The target is a DUF5318 domain-containing protein from an unclassified Corynebacterium, possibly a single domain of it.

Target sequence: MATFSTPVSHMLQRAQALRGLKAGTRRQEELCDASFLLSTAAQFHGTQAGRTCPVCASDELKEVLWVHGEELGRASNTARTHEEILRMADAGAHFEVHTVEVCPACRWNHILVARSVGPDEKPK

Starting minibinder: QSMRERLIKMAKRIKRELRKKGLGQSPFFRIGSFLERQLKKMSEKNKKRLDEIEHLLVDIYERPLQ

The predicted pose of the binder on its target:
């Protein structure tokens, strides 16, 4: 019963942020600001991204499925597996799922893809 | 007593319960051990970090243990 929206790519925004960093119009501390929550989740629950961090070139770059939404209560701002996301939607929650890359070494982080998810996109 | 000490006890309890469920090698156990170490090193004054650690511990408790 889980229904996902059409994915929204954030790769253009990611490129703009990195261009800003290279040009000196964005500060590294502004971009490398992964929270303790996100960094810890990525370190222990994340999957290897298979590419280097675009800021510090670390090979430890991770990807996580990060969920947030008012209907999630305390599950909001946690890293979840796809299976867990399906179960949360089947239980009736509507929320956002972001694929996020996170570098544990320098705290770079950026959304790659965003989706809304829920049990049914039609009004009940 | 203190929030830091309460969270240390919570982390230890979570680790025991995970071990009982055969999850001693899981990421959940490793996070529990990591958070316990962070709590032992930190100041009670770092209230933001204590709140963040509590969120992570509650997340573990609500998933593999419930």

All structures and binding effects described here are predicted by computer, with none measured at the bench.

Problem: What does F34L/R49W do to the starting binder?

Solution: Predicted affinity falls sharply, and the mutant has no reliable placement on the target. In the starting design, Phe34 on the binder's second helix rests against the target's Phe36, Thr40 and Phe44, while Arg49 on its third helix also touches Phe36. Leucine offers less surface than an aromatic ring, and tryptophan is bulkier and stiffer than arginine. Either could be responsible. The starting design remains the parent sequence, the best so far and the base for further edits.

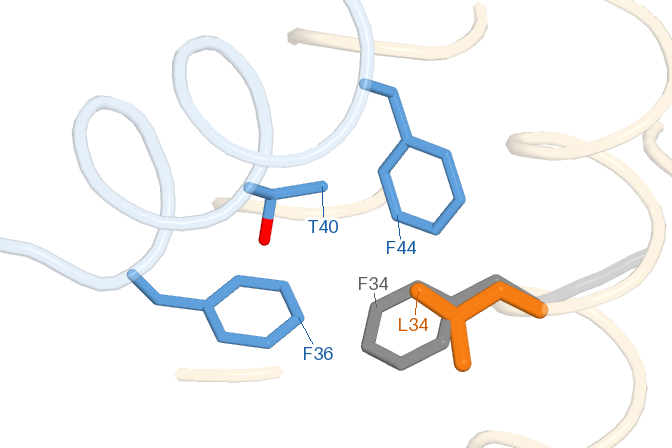
F34L near the target's Phe36, Thr40 and Phe44, overlaid on the parent's pose, with the old side chain gray, the new one orange and target residues blue. Dashes in these pictures mark polar contacts in a single prediction; only those that persist from model to model count as bonds in the text.

Problem: How does R30K/E62D, which preserves both charges, compare?

Solution: The modelled interaction gets stronger, and this mutant becomes the parent sequence. The binder's Lys30 lies against the target's Phe44, as Arg30 did. On the third helix, Asp62 keeps the salt bridge that Glu62 made to the target's Arg74. A shorter acid might hold that bridge with less flexibility, but the unchanged partners neither explain the gain nor show which edit supplies it.

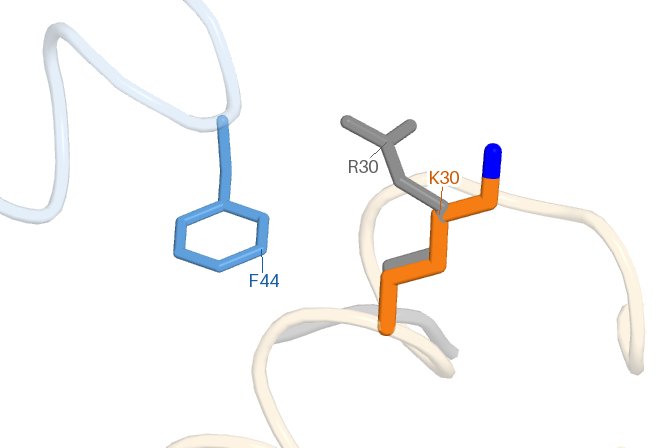
R30K beside the target's Phe44.

Problem: What comes of I31L/F34E/D59S/R63Y?

Solution: The modelled interaction gets far weaker, with no dependable pose, so the edits are dropped. In the parent, Ile31 on the second helix contacts the target's Thr40 and Phe44, alongside the binder's Phe34. On the third helix, Asp59 pairs with the target's Arg80, and Arg63 with its Glu84. The mutant removes the charges behind both salt bridges and puts an acid on a largely hydrophobic patch, leaving several possible causes.

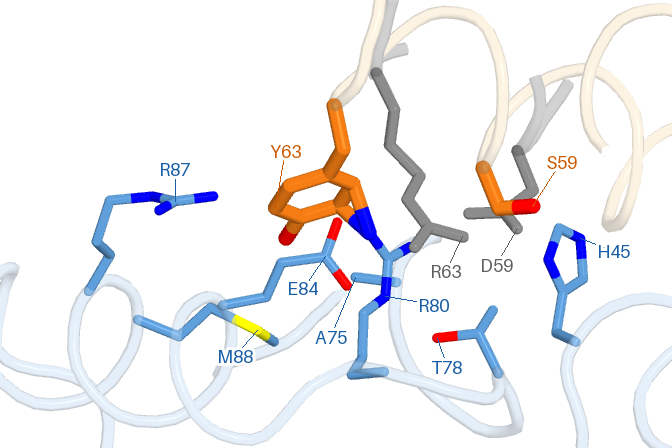
R63Y and D59S, with target residues including Thr78, Arg80 and Glu84.

Problem: What happens with F34E alone?

Solution: Predicted affinity drops steeply, and no trustworthy complex emerges. The binder loses the ring that spanned the target's Phe36, Thr40 and Phe44. A carboxylate there would probably have to shed water without finding a positive partner. This edit is enough for a large loss, so the previous mutant tells us little about its other three.

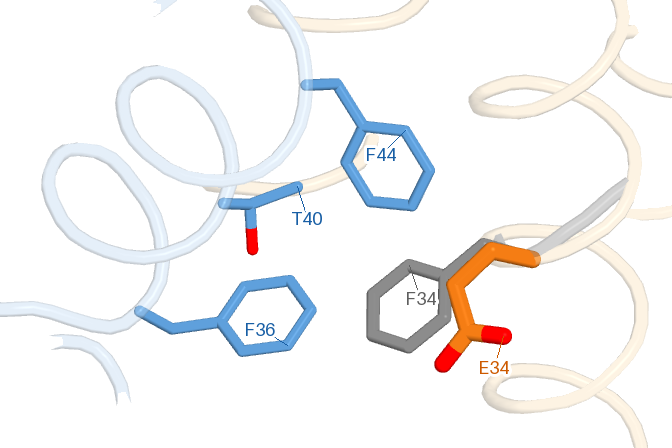
F34E overlaid on the parent's pose, near the target's Phe36, Thr40 and Phe44.

Problem: What is the effect of D59N, an amide in place of an acid?

Solution: The modelled interaction becomes much weaker. The binder's Asp59 touched the target's Thr78 and formed a salt bridge with Arg80. Asn59 still touches Thr78, and it hydrogen-bonds to Arg80 and the backbone of Arg74. However, the binder shifts, and its Glu52 loses contact with the target's Leu37. Since the two side chains are nearly the same size, the negative charge seems to be what matters, and the new hydrogen bonds apparently cannot replace it. Asp59 stays.

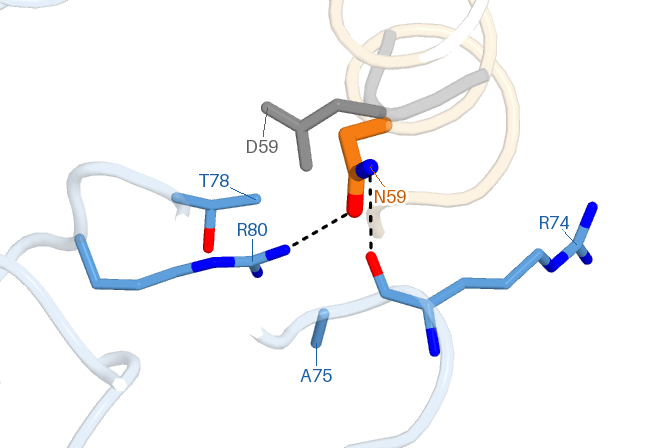
D59N among the target's Arg74, Ala75, Thr78 and Arg80.

Problem: Where does I31W/R63K take the design?

Solution: Predicted affinity falls a long way, and the binder's position becomes uncertain. Tryptophan may be too large for the space Ile31 fills against the target's Thr40 and Phe44. The binder's Arg63 has a delicate setting too: it bridges to the target's Glu84 while leaning on the like-charged Arg80. Lysine keeps the charge but lacks the flat guanidinium group that lets arginines stack. The two effects cannot be separated, and neither edit is kept.

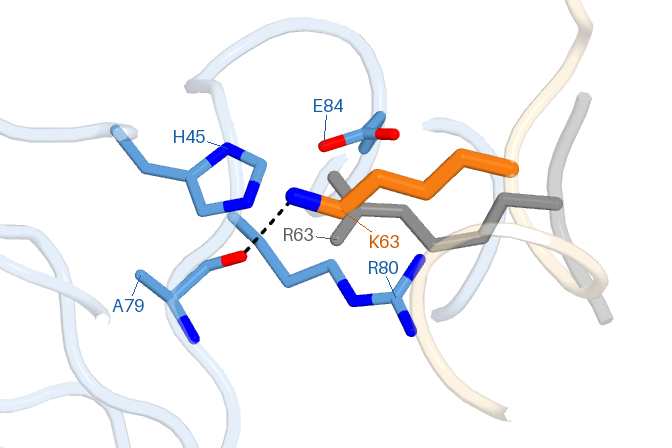
R63K with the target's His45, Ala79, Arg80 and Glu84.

Problem: How does the binder respond to I31M/R49N/E52R/V58I?

Solution: A much weaker modelled interaction results, without a credible pose. Along the parent's third helix, Arg49 touches the target's Phe36, Glu52 lies on Phe36 and Leu37, and Val58 meets Arg74. The mutant shortens the first, reverses the charge of the second and enlarges the third, while making position 31 more flexible. No single edit can be blamed, and the parent sequence stands.

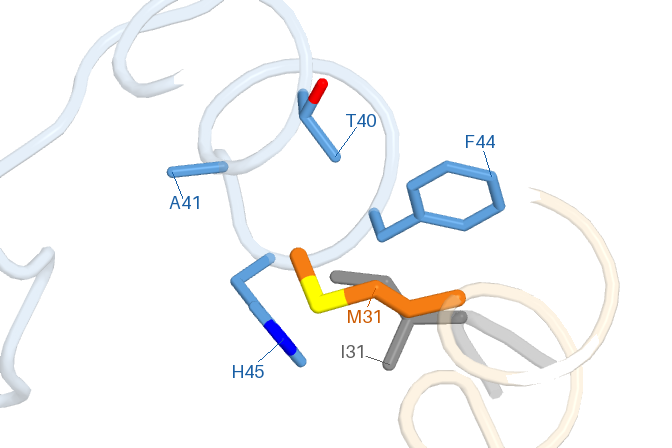
I31M near the target's Thr40, Ala41, Phe44 and His45.

Problem: What about F28S/R63F, which removes one aromatic ring and adds another?

Solution: Predicted affinity is far lower, and the model cannot place the binder with confidence. Phe28, on the binder's second helix, rests on the target's His45, a contact that little serine is unlikely to maintain. Phenylalanine at 63 could in principle lie against the target's Arg80, but it cannot form a salt bridge with Glu84. Either loss may count, and both edits are discarded.

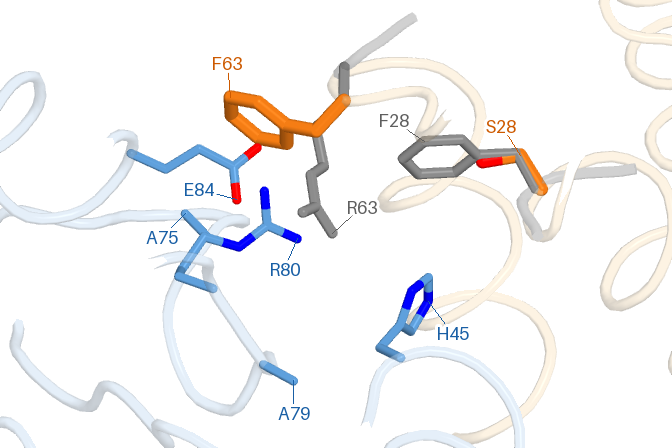
R63F and F28S, with target residues including His45, Arg80 and Glu84.

Problem: What does the single edit I31S do?

Solution: It greatly weakens the modelled interaction and leaves no settled pose. The binder's Ile31 supplies a branched hydrocarbon surface to the target's Thr40 and Phe44. Serine is small and polar, so it probably leaves that surface poorly covered. The parent sequence is unchanged.

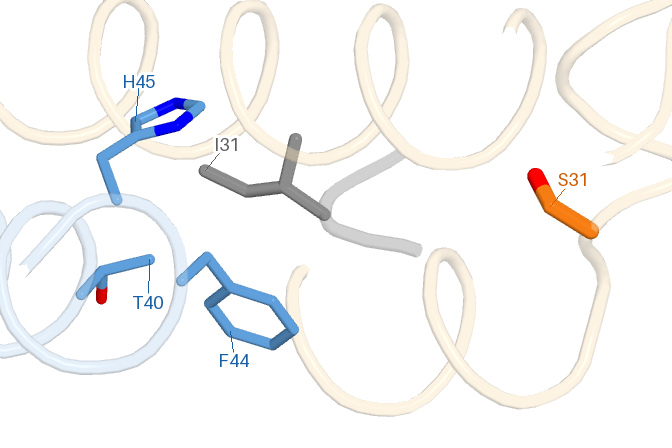
I31S overlaid on the parent's pose, beside the target's Thr40, Phe44 and His45.

Problem: How does the aromatic pair E52Y/R63F fare?

Solution: Predicted affinity falls heavily, with no convincing binding arrangement, and the mutant is set aside. Tyrosine might seem a natural partner for the target's Phe36 and Leu37, but the binder's Glu52 already contacts them, and a ring may not fit. R63F also removes the bridge to the target's Glu84. Both mutants containing it do poorly, which casts suspicion on that edit without isolating it.

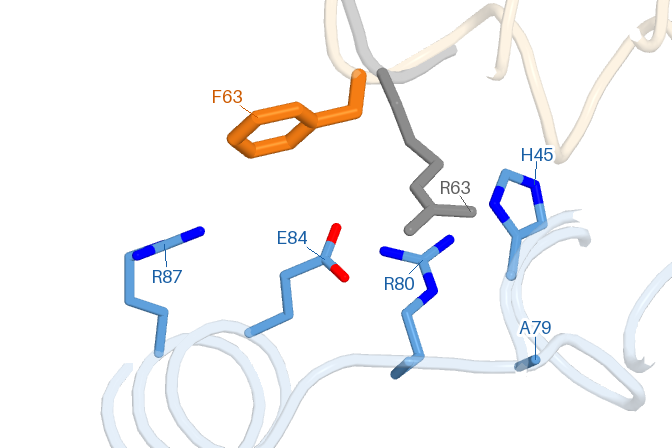
R63F overlaid on the parent's pose, with target residues including Arg80, Glu84 and Arg87.

Problem: What follows from R49V/R63D?

Solution: The modelled interaction is far weaker, and its geometry is unreliable. An aspartate at binder position 63 would remove the like-charge pairing with the target's Arg80, but create another with Glu84. Valine at 49, meanwhile, may be too short to reach the target's Phe36. Their shares of the loss are unknown, and both arginines stay.

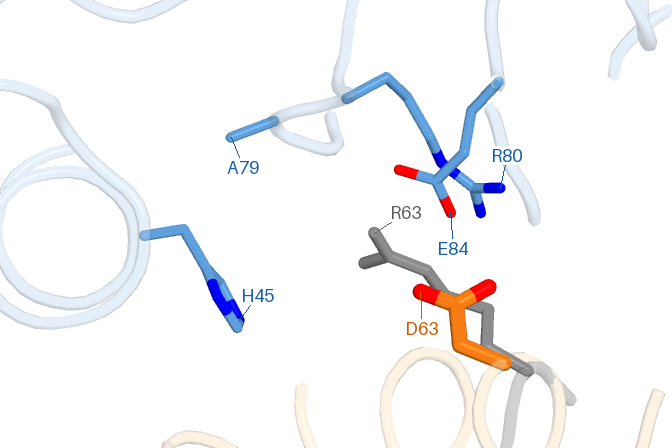
R63D overlaid on the parent's pose, near the target's His45, Ala79, Arg80 and Glu84.

Problem: What is the result of K30E/L56K/V58A/D59Q?

Solution: Predicted affinity plunges, and no clear pose is found. Leu56, on the binder's third helix, normally nestles against the target's Phe36, Leu37 and Thr40, an unpromising place for lysine's charge. D59Q neutralizes the partner of the target's Arg80, as D59N did. The other edits reverse the charge beside the target's Phe44 and trim the side chain touching Arg74. Any of these could contribute, and none is carried forward.

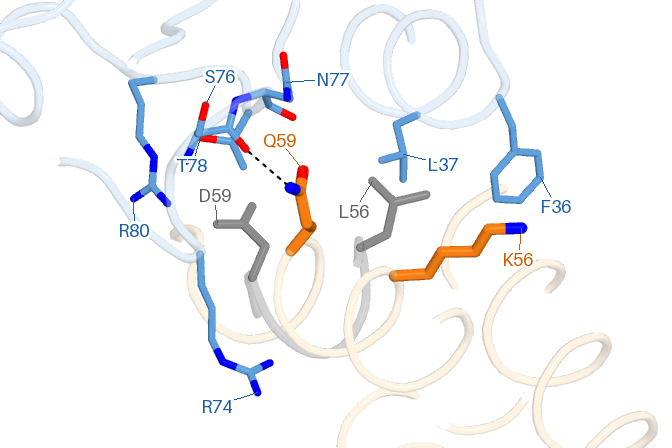
D59Q and L56K, with target residues including Phe36, Leu37, Thr78 and Arg80.

Problem: What does V58T, a hydroxyl in place of a methyl, change?

Solution: Predicted affinity rises, and V58T joins the parent sequence. The binder's Thr58 lies against the target's Arg74, just as Val58 did. Threonine keeps valine's branched shape, and its polarity may better suit a charged neighbor on a target loop. No new hydrogen bond to the target appears, so that explanation is tentative.

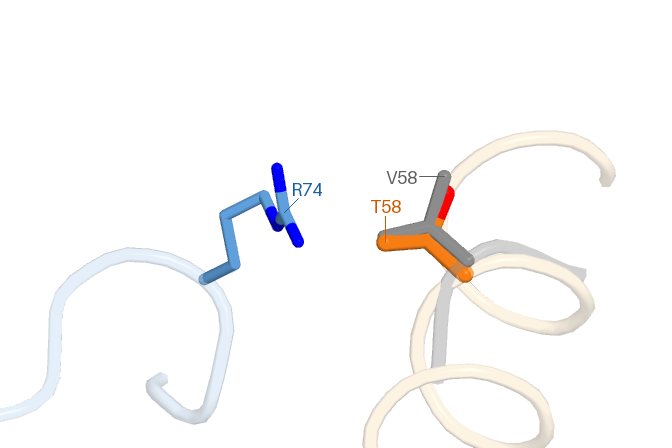
V58T beside the target's Arg74.

Problem: And what does threonine do two positions away, in L56T?

Solution: The modelled interaction weakens severely, and the binder lacks a reliable pose. Its Leu56 contacts the target's Phe36, Leu37 and Thr40, a much greasier setting than that of position 58. Threonine is shorter and more polar, and probably cannot fill the same space. Leu56 is retained.

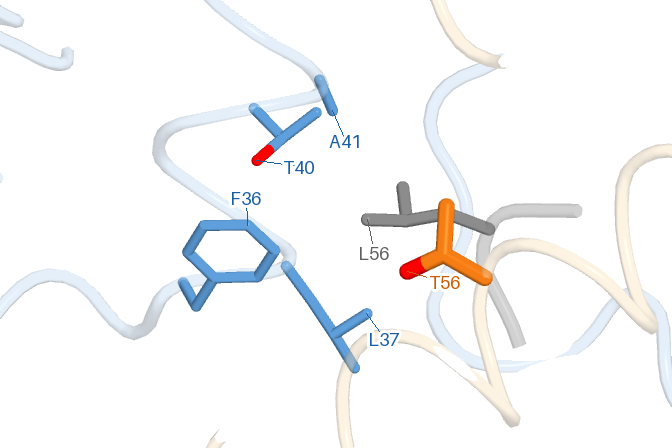
L56T among the target's Phe36, Leu37, Thr40 and Ala41.

Problem: How does R49V/E52V perform?

Solution: Predicted affinity falls far below the parent's, with no well-defined complex, so the edits are dropped. The binder's Arg49 and Glu52 both touch the target's Phe36, and Glu52 also reaches Leu37. Long charged side chains can pack through their hydrocarbon stems while their tips stay in water. Valine has less reach and is less comfortable in a helix, either of which could matter at one or both sites.

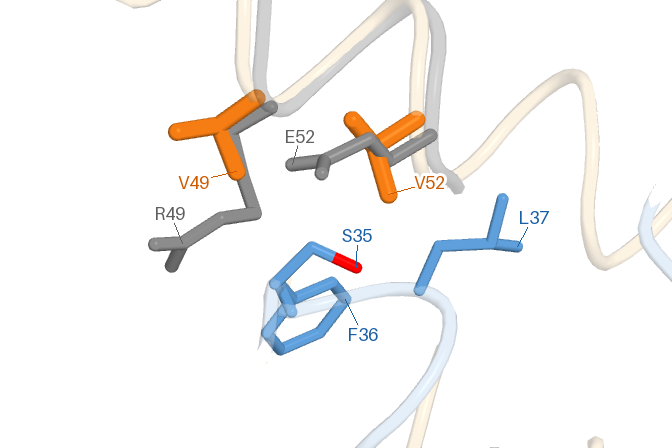
E52V and R49V overlaid on the parent's pose, near the target's Ser35, Phe36 and Leu37.

Problem: What does S26T/I31L/K45R/P64N bring?

Solution: The modelled interaction gets much stronger, and all four edits are kept. Where the parent's Ile31 touched the target's Thr40 and Phe44, Leu31 touches Phe44 and His45. The binder's Glu52 also gains a hydrogen bond to the backbone of the target's Leu37. Binder positions 26 and 45, in loops, and 64, on the third helix, make no lasting target contact before or after. They might act indirectly, for example by relieving the strain proline puts on a helix. Leucine is evidently compatible with position 31, but the gain belongs to the set.

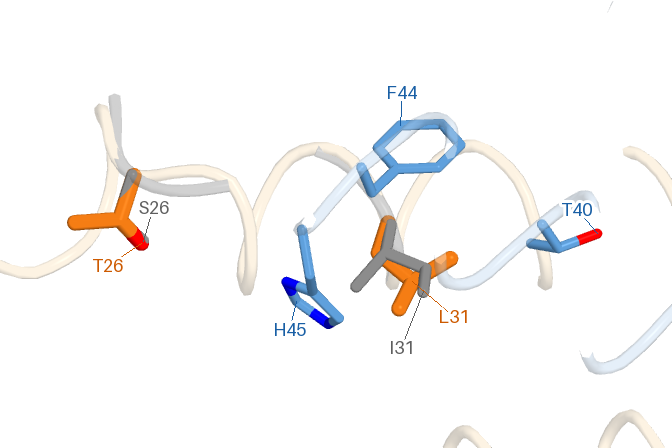
I31L and S26T, with the target's Thr40, Phe44 and His45.

That mutant is the best design overall. It combines S26T/R30K/I31L/K45R/V58T/E62D/P64N, has a confidently modelled interface, and is predicted to bind far more strongly than the starting design.

Final sequence: QSMRERLIKMAKRIKRELRKKGLGQTPFFKLGSFLERQLKKMSERNKKRLDEIEHLLTDIYDRNLQ

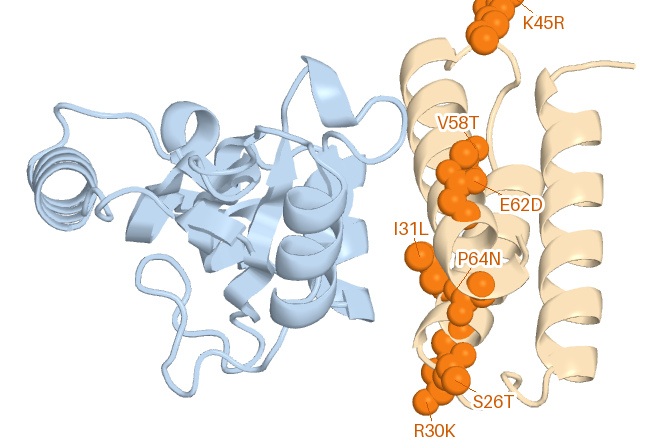
The final complex, with the target pale blue, the binder pale orange and side chains that differ from the start as orange spheres.

The predictions favor a binder that covers two kinds of surface. The first is the target's largely hydrophobic helical patch of Phe36, Leu37, Thr40, Phe44 and His45. It appears to want an aromatic ring at binder position 34 and leucine-sized hydrophobic side chains at 31 and 56. The binder's Phe28, Leu35 and Ile53 add cover, as do the long side chains of Lys30, Arg49 and Glu52.

The second surface is polar, and there the predictions favor matched charges: the binder's Asp59 for the target's Arg80, Asp62 for Arg74, and Arg63 for Glu84. The case for Arg63 is less direct, since it is never edited alone. Threonine suits binder position 58 beside Arg74, and the binder's His55, never varied, hydrogen-bonds to the target's backbone at Ser76 and Asn77.

The clearest things to avoid are an acid at binder position 34, a small polar residue at 31 or 56, and loss of the negative charge at 59. Each is enough by itself to cut predicted affinity sharply.